# Editing a minibinder against a sesame S-protein homolog

Our target is an S-protein homolog from Sesamum: MSPPKFFHTCLPFLLLSVLLQTNPSQQLDCVFTPQFTVRVTNNLPLYTGPLRLHCASKDDDLGFHSISLFGEFKWSFCDRFVGDTLFFCHLWWDARNGTKTKQFDVFKSEWSPRCVSRVCNWAANEDGVYFTGYNPPQQWQKRYNWENEAI

Our starting design is a three-helix minibinder of 69 residues: MKKLVKEMGFNEEEIEEMRIWVLTRAIELAIEMKQSGALKGKSDDKIYMQYKKNIKIAFDEYLRLKAEQ

Predicted structure:
Amino acid sequence: MSPPKFFHTCLPFLLLSVLLQTNPSQQLDCVFTPQFTVRVTNNLPLYTGPLRLHCASKDDDLGFHSISLFGEFKWSFCDRFVGDTLFFCHLWWDARNGTKTKQFDVFKSEWSPRCVSRVCNWAANEDGVYFTGYNPPQQWQKRYNWENEAI
Amino acid sequence: MKKLVKEMGFNEEEIEEMRIWVLTRAIELAIEMKQSGALKGKSDDKIYMQYKKNIKIAFDEYLRLKAEQ
């Protein structure tokens, strides 16, 4: 069996086994699709106040939160069976020279395989917003620069 | 989704049977597509989205077959 044919014959079974796994702690509505978790971590410098965030989807407003240094905010959901799941967040924090802000998608069905652990990890660092799909987090990649809040 | 299929009149046992059937059928569709070359060159992102489409196709097929009985 060549690697390509072995990969071809095994890929559907791997997908089936992943989707058939039960996750009873947090997944009550995932009949056909996997559960994902989004985690946002505050890695800002010690001199800053809290990281502020507001996250939502079309159907859910997760509210406003303040995350202390090295703290986190996380939630779990089923990827939508019909249509695309989209969560977006607005992050902001007070830097020495003004408020830094960024609004971006923290989860989309289209790129959900990039959350290889089924955990989409985001971190606010002084120089930008970082992402990794590994859990525990490793191989962080900078995805966004901060923007300055208009006066 | 679980609430939606319960509103259609399926109980817990029937939902699990449906889940197994639908996911199995979606995988069969994916195998056929891979063997035909339809997935060649597609990224993991695109393959996942195609798999979700296959689940929808299989779900609609399941409901159609159920209604015929």

Let's begin with the site. The target's loops offer hydrophobic side chains at Val31, Phe32 and Phe81, and a negative charge at Asp79. The binder also reaches the target's more polar stretch from Ser109 to Arg114 and its leucine-rich N-terminal segment. Every complex here is a computed model, and every binding outcome is a prediction drawn from those models rather than a measurement.

## 1. Met1→Leu and Arg19→Pro

Our first mutant pairs Met1→Leu with Arg19→Pro, and predicted affinity is much lower than at the start. Met1 originally rests against target Val31, Phe32 and Phe81, and Arg19 against target Leu20 and Val31. The mutant cannot be placed reliably, so either loss could matter.

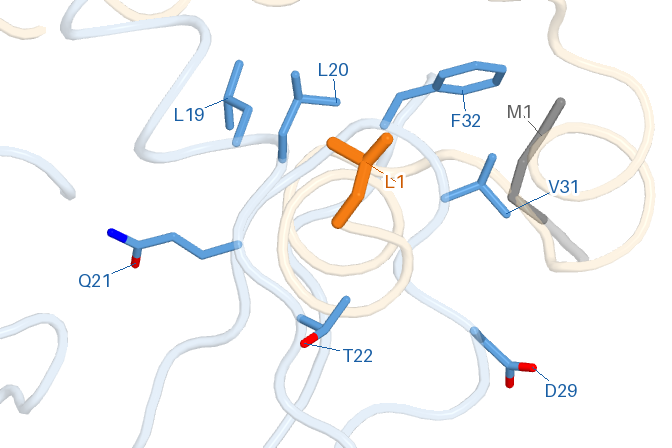
Met1→Leu overlaid on the earlier pose near target Val31 and Phe32, with the old side chain gray, the new orange and target residues blue. In every panel, a dashed line is a polar contact in that particular model; the text follows the consensus of the predictions, so the two can differ.

## 2. Lys2→Phe and Tyr48→Ile

Together, Lys2→Phe and Tyr48→Ile are predicted to diminish binding sharply. Lys2 touches target Val31, while Tyr48, in helix 3, lies against target Pro34 and Pro113 and hydrogen-bonds to Asp79. Isoleucine cannot supply that bond, which may help explain why no convincing complex emerges.

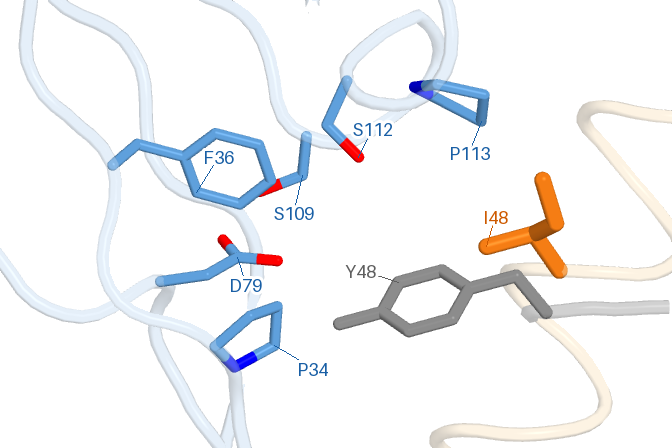
Tyr48→Ile among target Pro34, Asp79 and Pro113.

## 3. Arg19→Asn and Asp44→Tyr

For Arg19→Asn with Asp44→Tyr, the predicted effect is strongly negative. Asparagine lacks the reach and charge of Arg19, while tyrosine adds bulk where Asp44 only grazes target Pro113. With no dependable pose, we cannot separate the two.

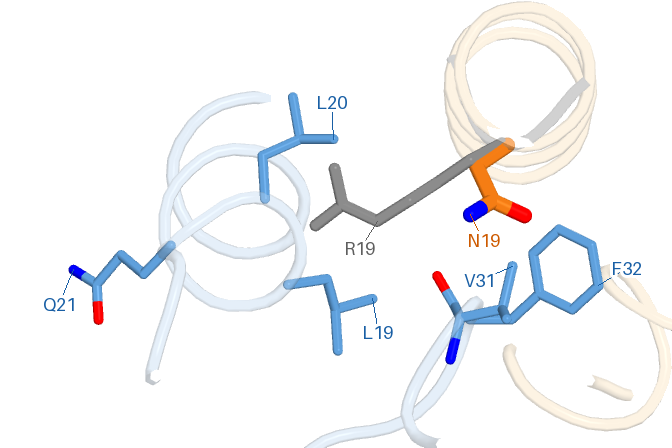
Arg19→Asn overlaid on the earlier pose near target Leu20 and Val31.

## 4. Ile27→Tyr

With Ile27→Tyr alone, predicted affinity is far lower. Ile27, in helix 2, nestles against target Pro12, Leu15 and Leu16. A large ring with a polar tip may fit poorly there, though the mutant's placement is too uncertain to tell.

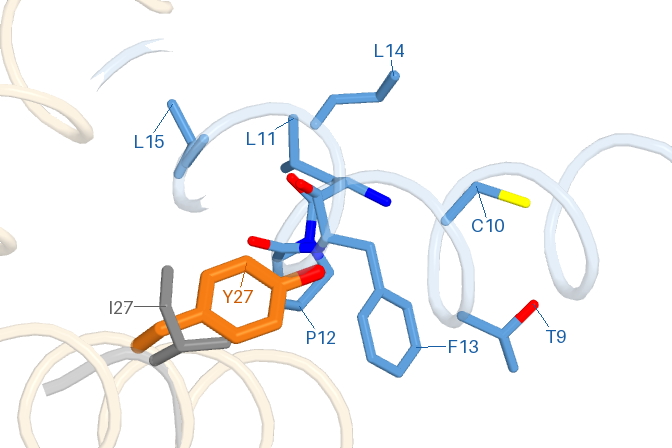
Ile27→Tyr overlaid on the earlier pose near target Pro12 and Leu15.

## 5. Ile31→Asp and Asp45→Glu

Together, Ile31→Asp and Asp45→Glu are predicted to boost binding, and this mutant becomes the running best. Binder position 31 lets go of target Pro12, and Ile27 of target Leu16. Glu45 keeps the salt bridge to target Arg114 and the contact with Trp111, trading Glu110 for Pro113. The longer acid may suit this patch, but either edit could be responsible.

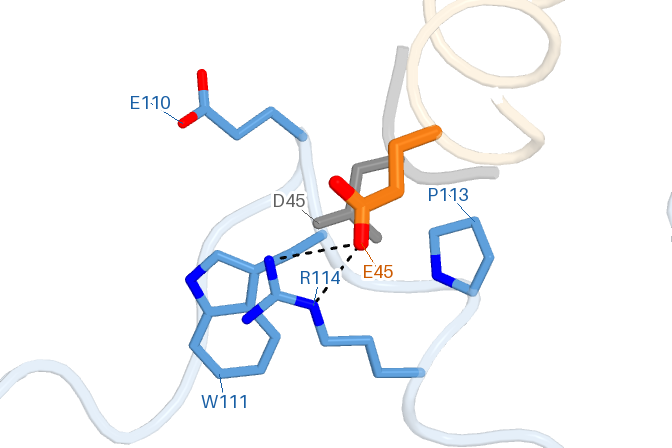
Asp45→Glu beside target Trp111, Pro113 and Arg114.

## 6. Glu45→Ala and Lys56→Gln

Glu45→Ala with Lys56→Gln leaves predicted affinity far below the running best. Ala45 touches only target Glu110, and the pose moves. Gln56 retains the contacts with target Phe81 and Val82 and adds a hydrogen bond to the Phe81 backbone, so the lost bridge to target Arg114 seems the likelier cause.

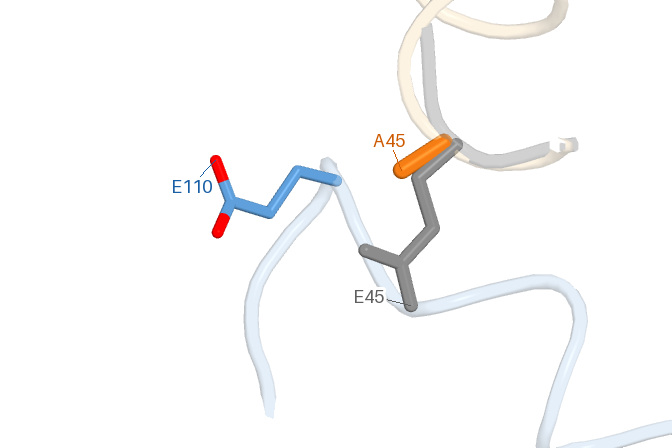
Glu45→Ala near target Glu110, with the old binder overlaid on the new pose.

## 7. Ile55→Leu

Now take Ile55→Leu: the predicted effect is positive, and we carry it forward. Ile55 touches target Phe32 and Phe81, whereas Leu55 touches only Phe32 here, so the contacts don't explain the gain. Leucine's greater preference for helices may steady helix 3.

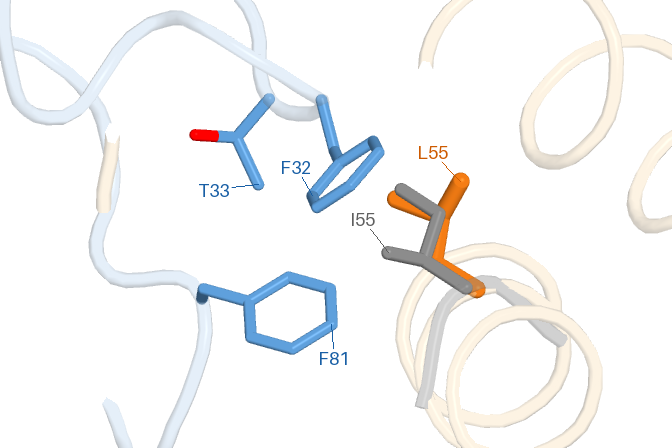
Ile55→Leu beside target Phe32 and Phe81.

## 8. Leu23→Gln and Leu55→Phe

Predicted affinity falls steeply with Leu23→Gln and Leu55→Phe. Both leucines meet target Phe32, and Leu23 also meets target Leu19. The mutant finds no reliable position, perhaps because we add both polarity and bulk around one hydrophobic ring.

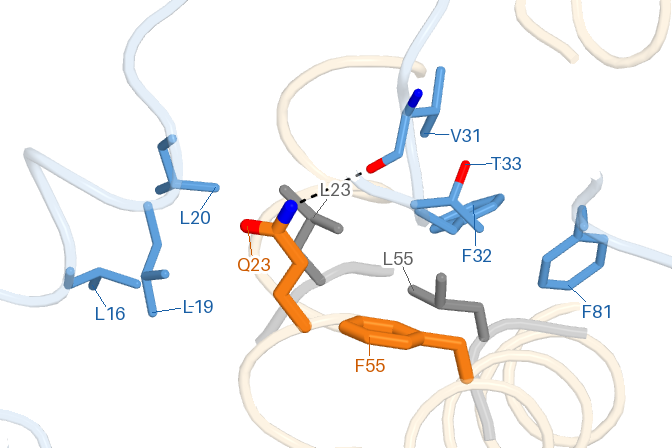
Leu23→Gln and Leu55→Phe near target Leu19, Phe32 and Phe81.

## 9. Lys52→Asn

By itself, Lys52→Asn is predicted to diminish binding greatly. Lys52 forms a salt bridge with target Asp79 and hydrogen-bonds to the target backbone at Arg80 and Gly83. Short, neutral asparagine probably cannot sustain this network, and the complex becomes uncertain.

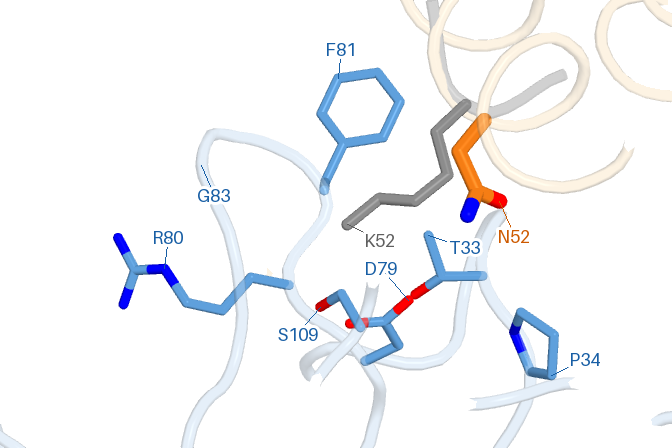
Lys52→Asn overlaid on the earlier pose near target Asp79, Arg80 and Gly83.

## 10. Met49→Trp

Met49→Trp has a negative predicted effect. Methionine lies along target Ser109 and Glu110, while tryptophan makes no lasting contact, perhaps being too rigid to follow that surface. A new contact between binder Lys2 and target Asp29 does not compensate.

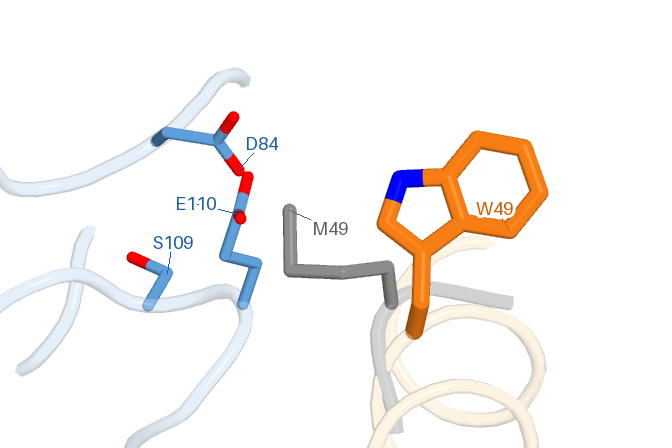
Met49→Trp near target Asp84, Ser109 and Glu110.

## 11. Glu16→Asp and Arg19→Lys

With Glu16→Asp and Arg19→Lys, predicted affinity is much lower. Neither acid at position 16 holds the target. In the running best, Arg19 hydrogen-bonds to the backbone of target Val31; lysine still touches that residue but loses the bond, and the binder shifts. Charge alone may therefore be insufficient at position 19.

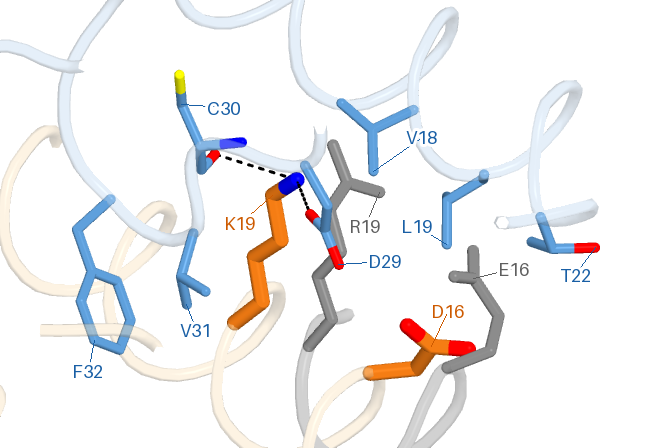
Arg19→Lys and Glu16→Asp, with target Asp29, Val31 and Phe32.

## 12. Val5→Leu and Leu23→Pro

With Val5→Leu and Leu23→Pro, predicted affinity is higher, and both edits join the running best. Leu5 reaches from helix 1 to target Phe32, where valine had no steady contact. Pro23 keeps target Phe32 but releases Leu19. Binder Lys2 and Arg19 stop packing against target Val31, and Arg19 gains a salt bridge to target Asp29. The new packing and bridge plausibly help, though neither edit is tested alone.

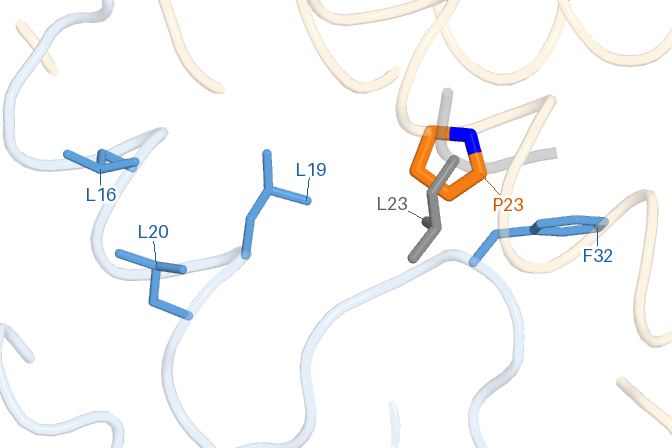
Leu23→Pro near target Leu19 and Phe32.

## 13. Ala67→Lys

Ala67→Lys leaves predicted affinity essentially unchanged, and we don't keep it. Neither side chain, near the end of helix 3, engages the target.

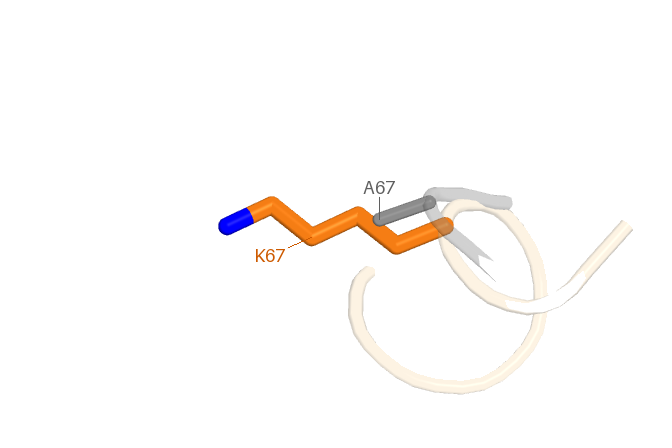
Ala67→Lys, with no target residue close enough to draw.

## 14. Glu28→Lys and Asp31→Phe

The predicted effect of Glu28→Lys with Asp31→Phe is negative. In the running best, Glu28 brushes target Lys5 and Asp31 hydrogen-bonds to target Thr9. Neither replacement holds a contact, and the pose changes. The lost bond or the reversed charge could contribute.

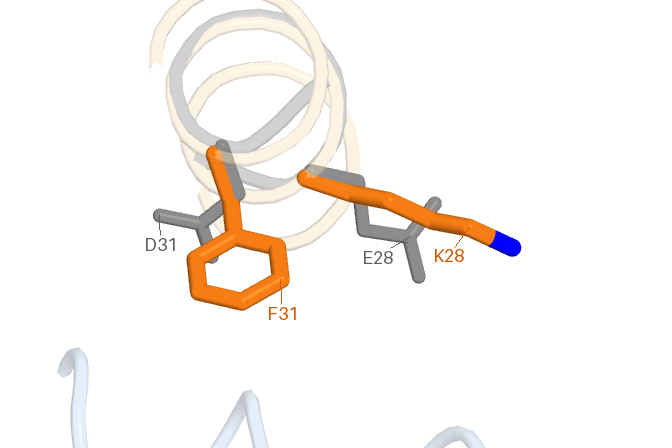
Asp31→Phe and Glu28→Lys, with the old binder overlaid on the new pose and no target residue nearby.

## 15. Pro23→Ser and Lys52→Arg

Pro23→Ser and Lys52→Arg are jointly predicted to diminish binding. Ser23 loses target Phe32. Arg52 preserves the salt bridge and backbone bonds and adds a bond to target Ser109, but no longer packs against Asp79. Elsewhere, Arg19 loses its bridge to target Asp29, and Leu55 its contact with target Phe81. Thinner hydrophobic packing is one possible explanation.

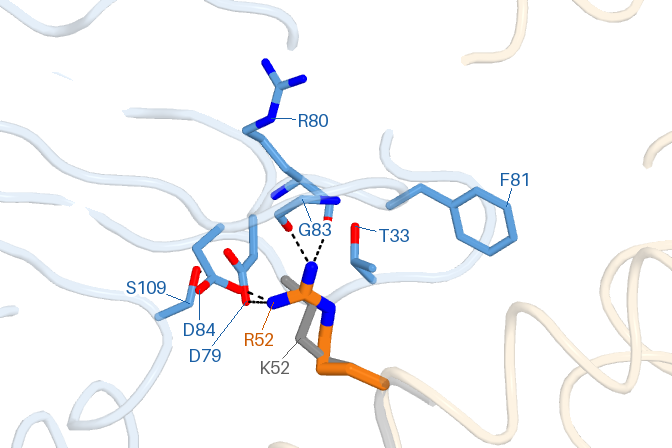
Lys52→Arg among target Asp79, Arg80, Gly83 and Ser109.

## 16. Glu7→Lys and Ala67→Lys

For Glu7→Lys with Ala67→Lys, the predicted effect is about neutral, so the running best stands. Neither position grips the target before or after, although binder Trp21 picks up a contact with target Pro4.

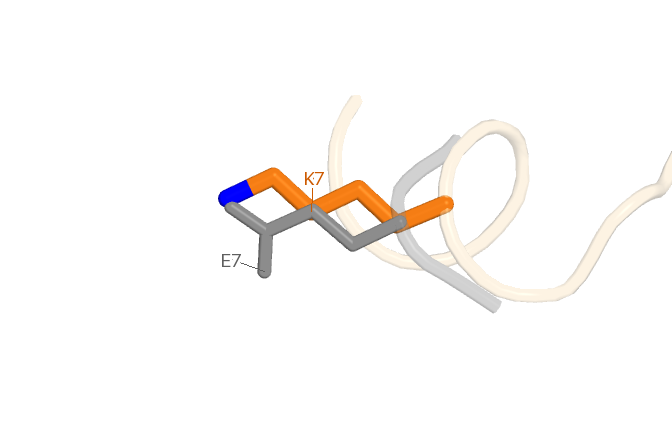
Glu7→Lys, with no target residue close enough to draw.

## 17. Glu45→Asp and Lys52→Val

Combining Glu45→Asp with Lys52→Val gives far lower predicted affinity. The original residues bridge to target Arg114 and Asp79, respectively, and the mutant has no trustworthy pose. Since Asp45 makes its bridge in the starting design, suspicion falls mainly on the uncharged valine.

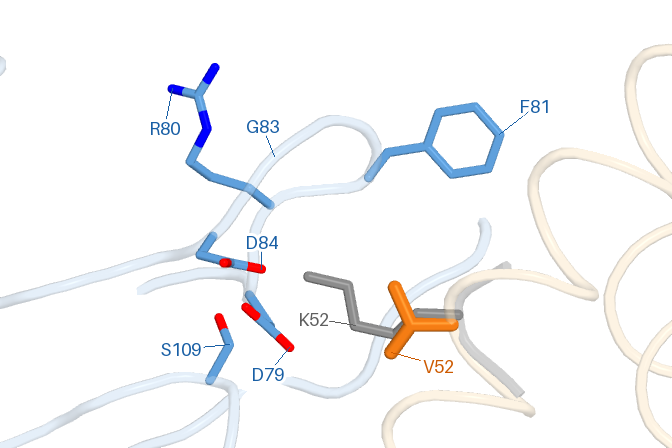
Lys52→Val overlaid on the earlier pose near target Asp79, Arg80 and Gly83.

## 18. Lys52→Ile

Lys52→Ile alone has a strongly negative predicted effect. Isoleucine merely skims target Pro34, Asp79 and Phe81, the salt bridge and backbone bonds vanish, and the binder moves. This loop appears to need a long, positively charged hydrogen-bond donor.

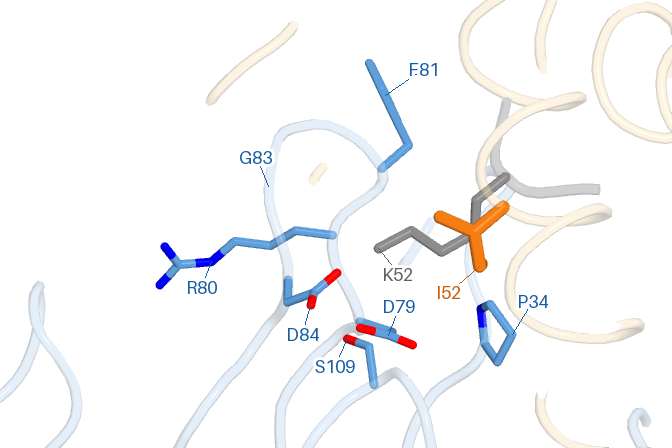
Lys52→Ile near target Pro34, Asp79 and Phe81.

## 19. Leu5→Lys and Asp31→Lys

Predicted affinity is lower with Leu5→Lys and Asp31→Lys. Binder position 5 loses target Phe32, and position 31 its bond to target Thr9. As the pose shifts, binder Phe10 and Ile15 meet target Gln27, while Met1 leaves target Val31, Phe32 and Phe81. A charge beside that hydrophobic cluster may be disruptive, though both edits could contribute.

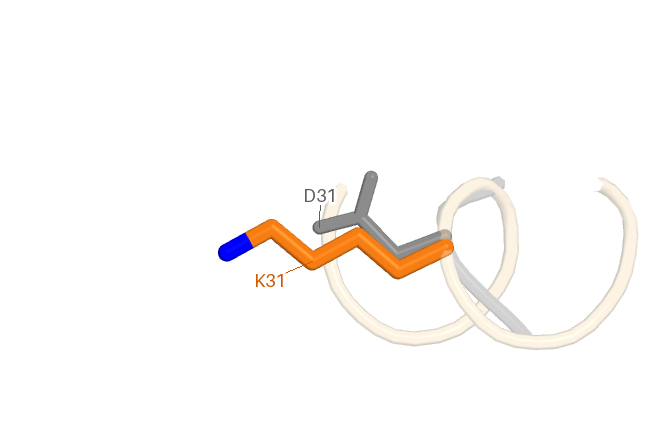
Asp31→Lys, with the old binder overlaid on the new pose and no target residue nearby.

## What this target wants

The best design overall is mutant 12: MKKLLKEMGFNEEEIEEMRIWVPTRAIELADEMKQSGALKGKSDEKIYMQYKKNLKIAFDEYLRLKAEQ

It carries Val5→Leu, Leu23→Pro, Ile31→Asp, Asp45→Glu and Ile55→Leu. Its predicted affinity is much higher than the starting design's, and its interface is modelled with confidence.

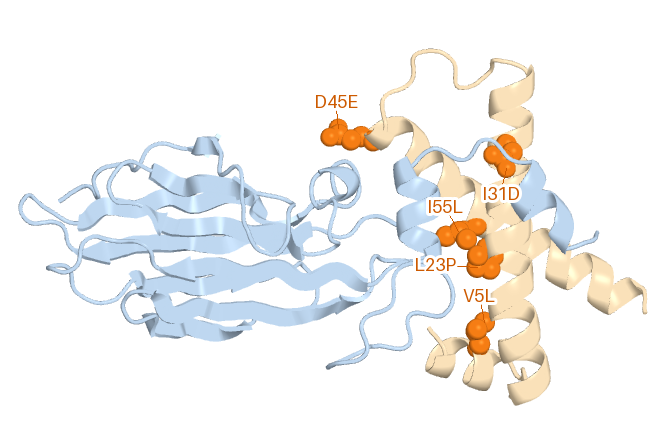
The final complex, with the target pale blue, the binder pale orange and side chains that differ from the start as orange spheres.

So what do the predictions favor? First, they favor a hydrophobic cradle for target Phe32, built from binder Met1, Leu5, Met18, Val22, Pro23, Leu55 and Phe59. Met1, Leu55 and Phe59 also cover target Phe81, and leucine is preferred to isoleucine at position 55.

Second, they favor polar groups with the right reach. The clearest case is Lys52, facing target Asp79 and the neighboring backbone. Paired edits give less direct support for Glu45 at target Arg114, Tyr48 at target Asp79, Arg19 at target Asp29 and Asp31 at target Thr9.

Finally, the predictions argue against short or uncharged residues at binder position 52, large rings at 27 and 49, and probably polar side chains at 5 and 23. Adding lysines away from the interface, at 7 and 67, offers no predicted gain.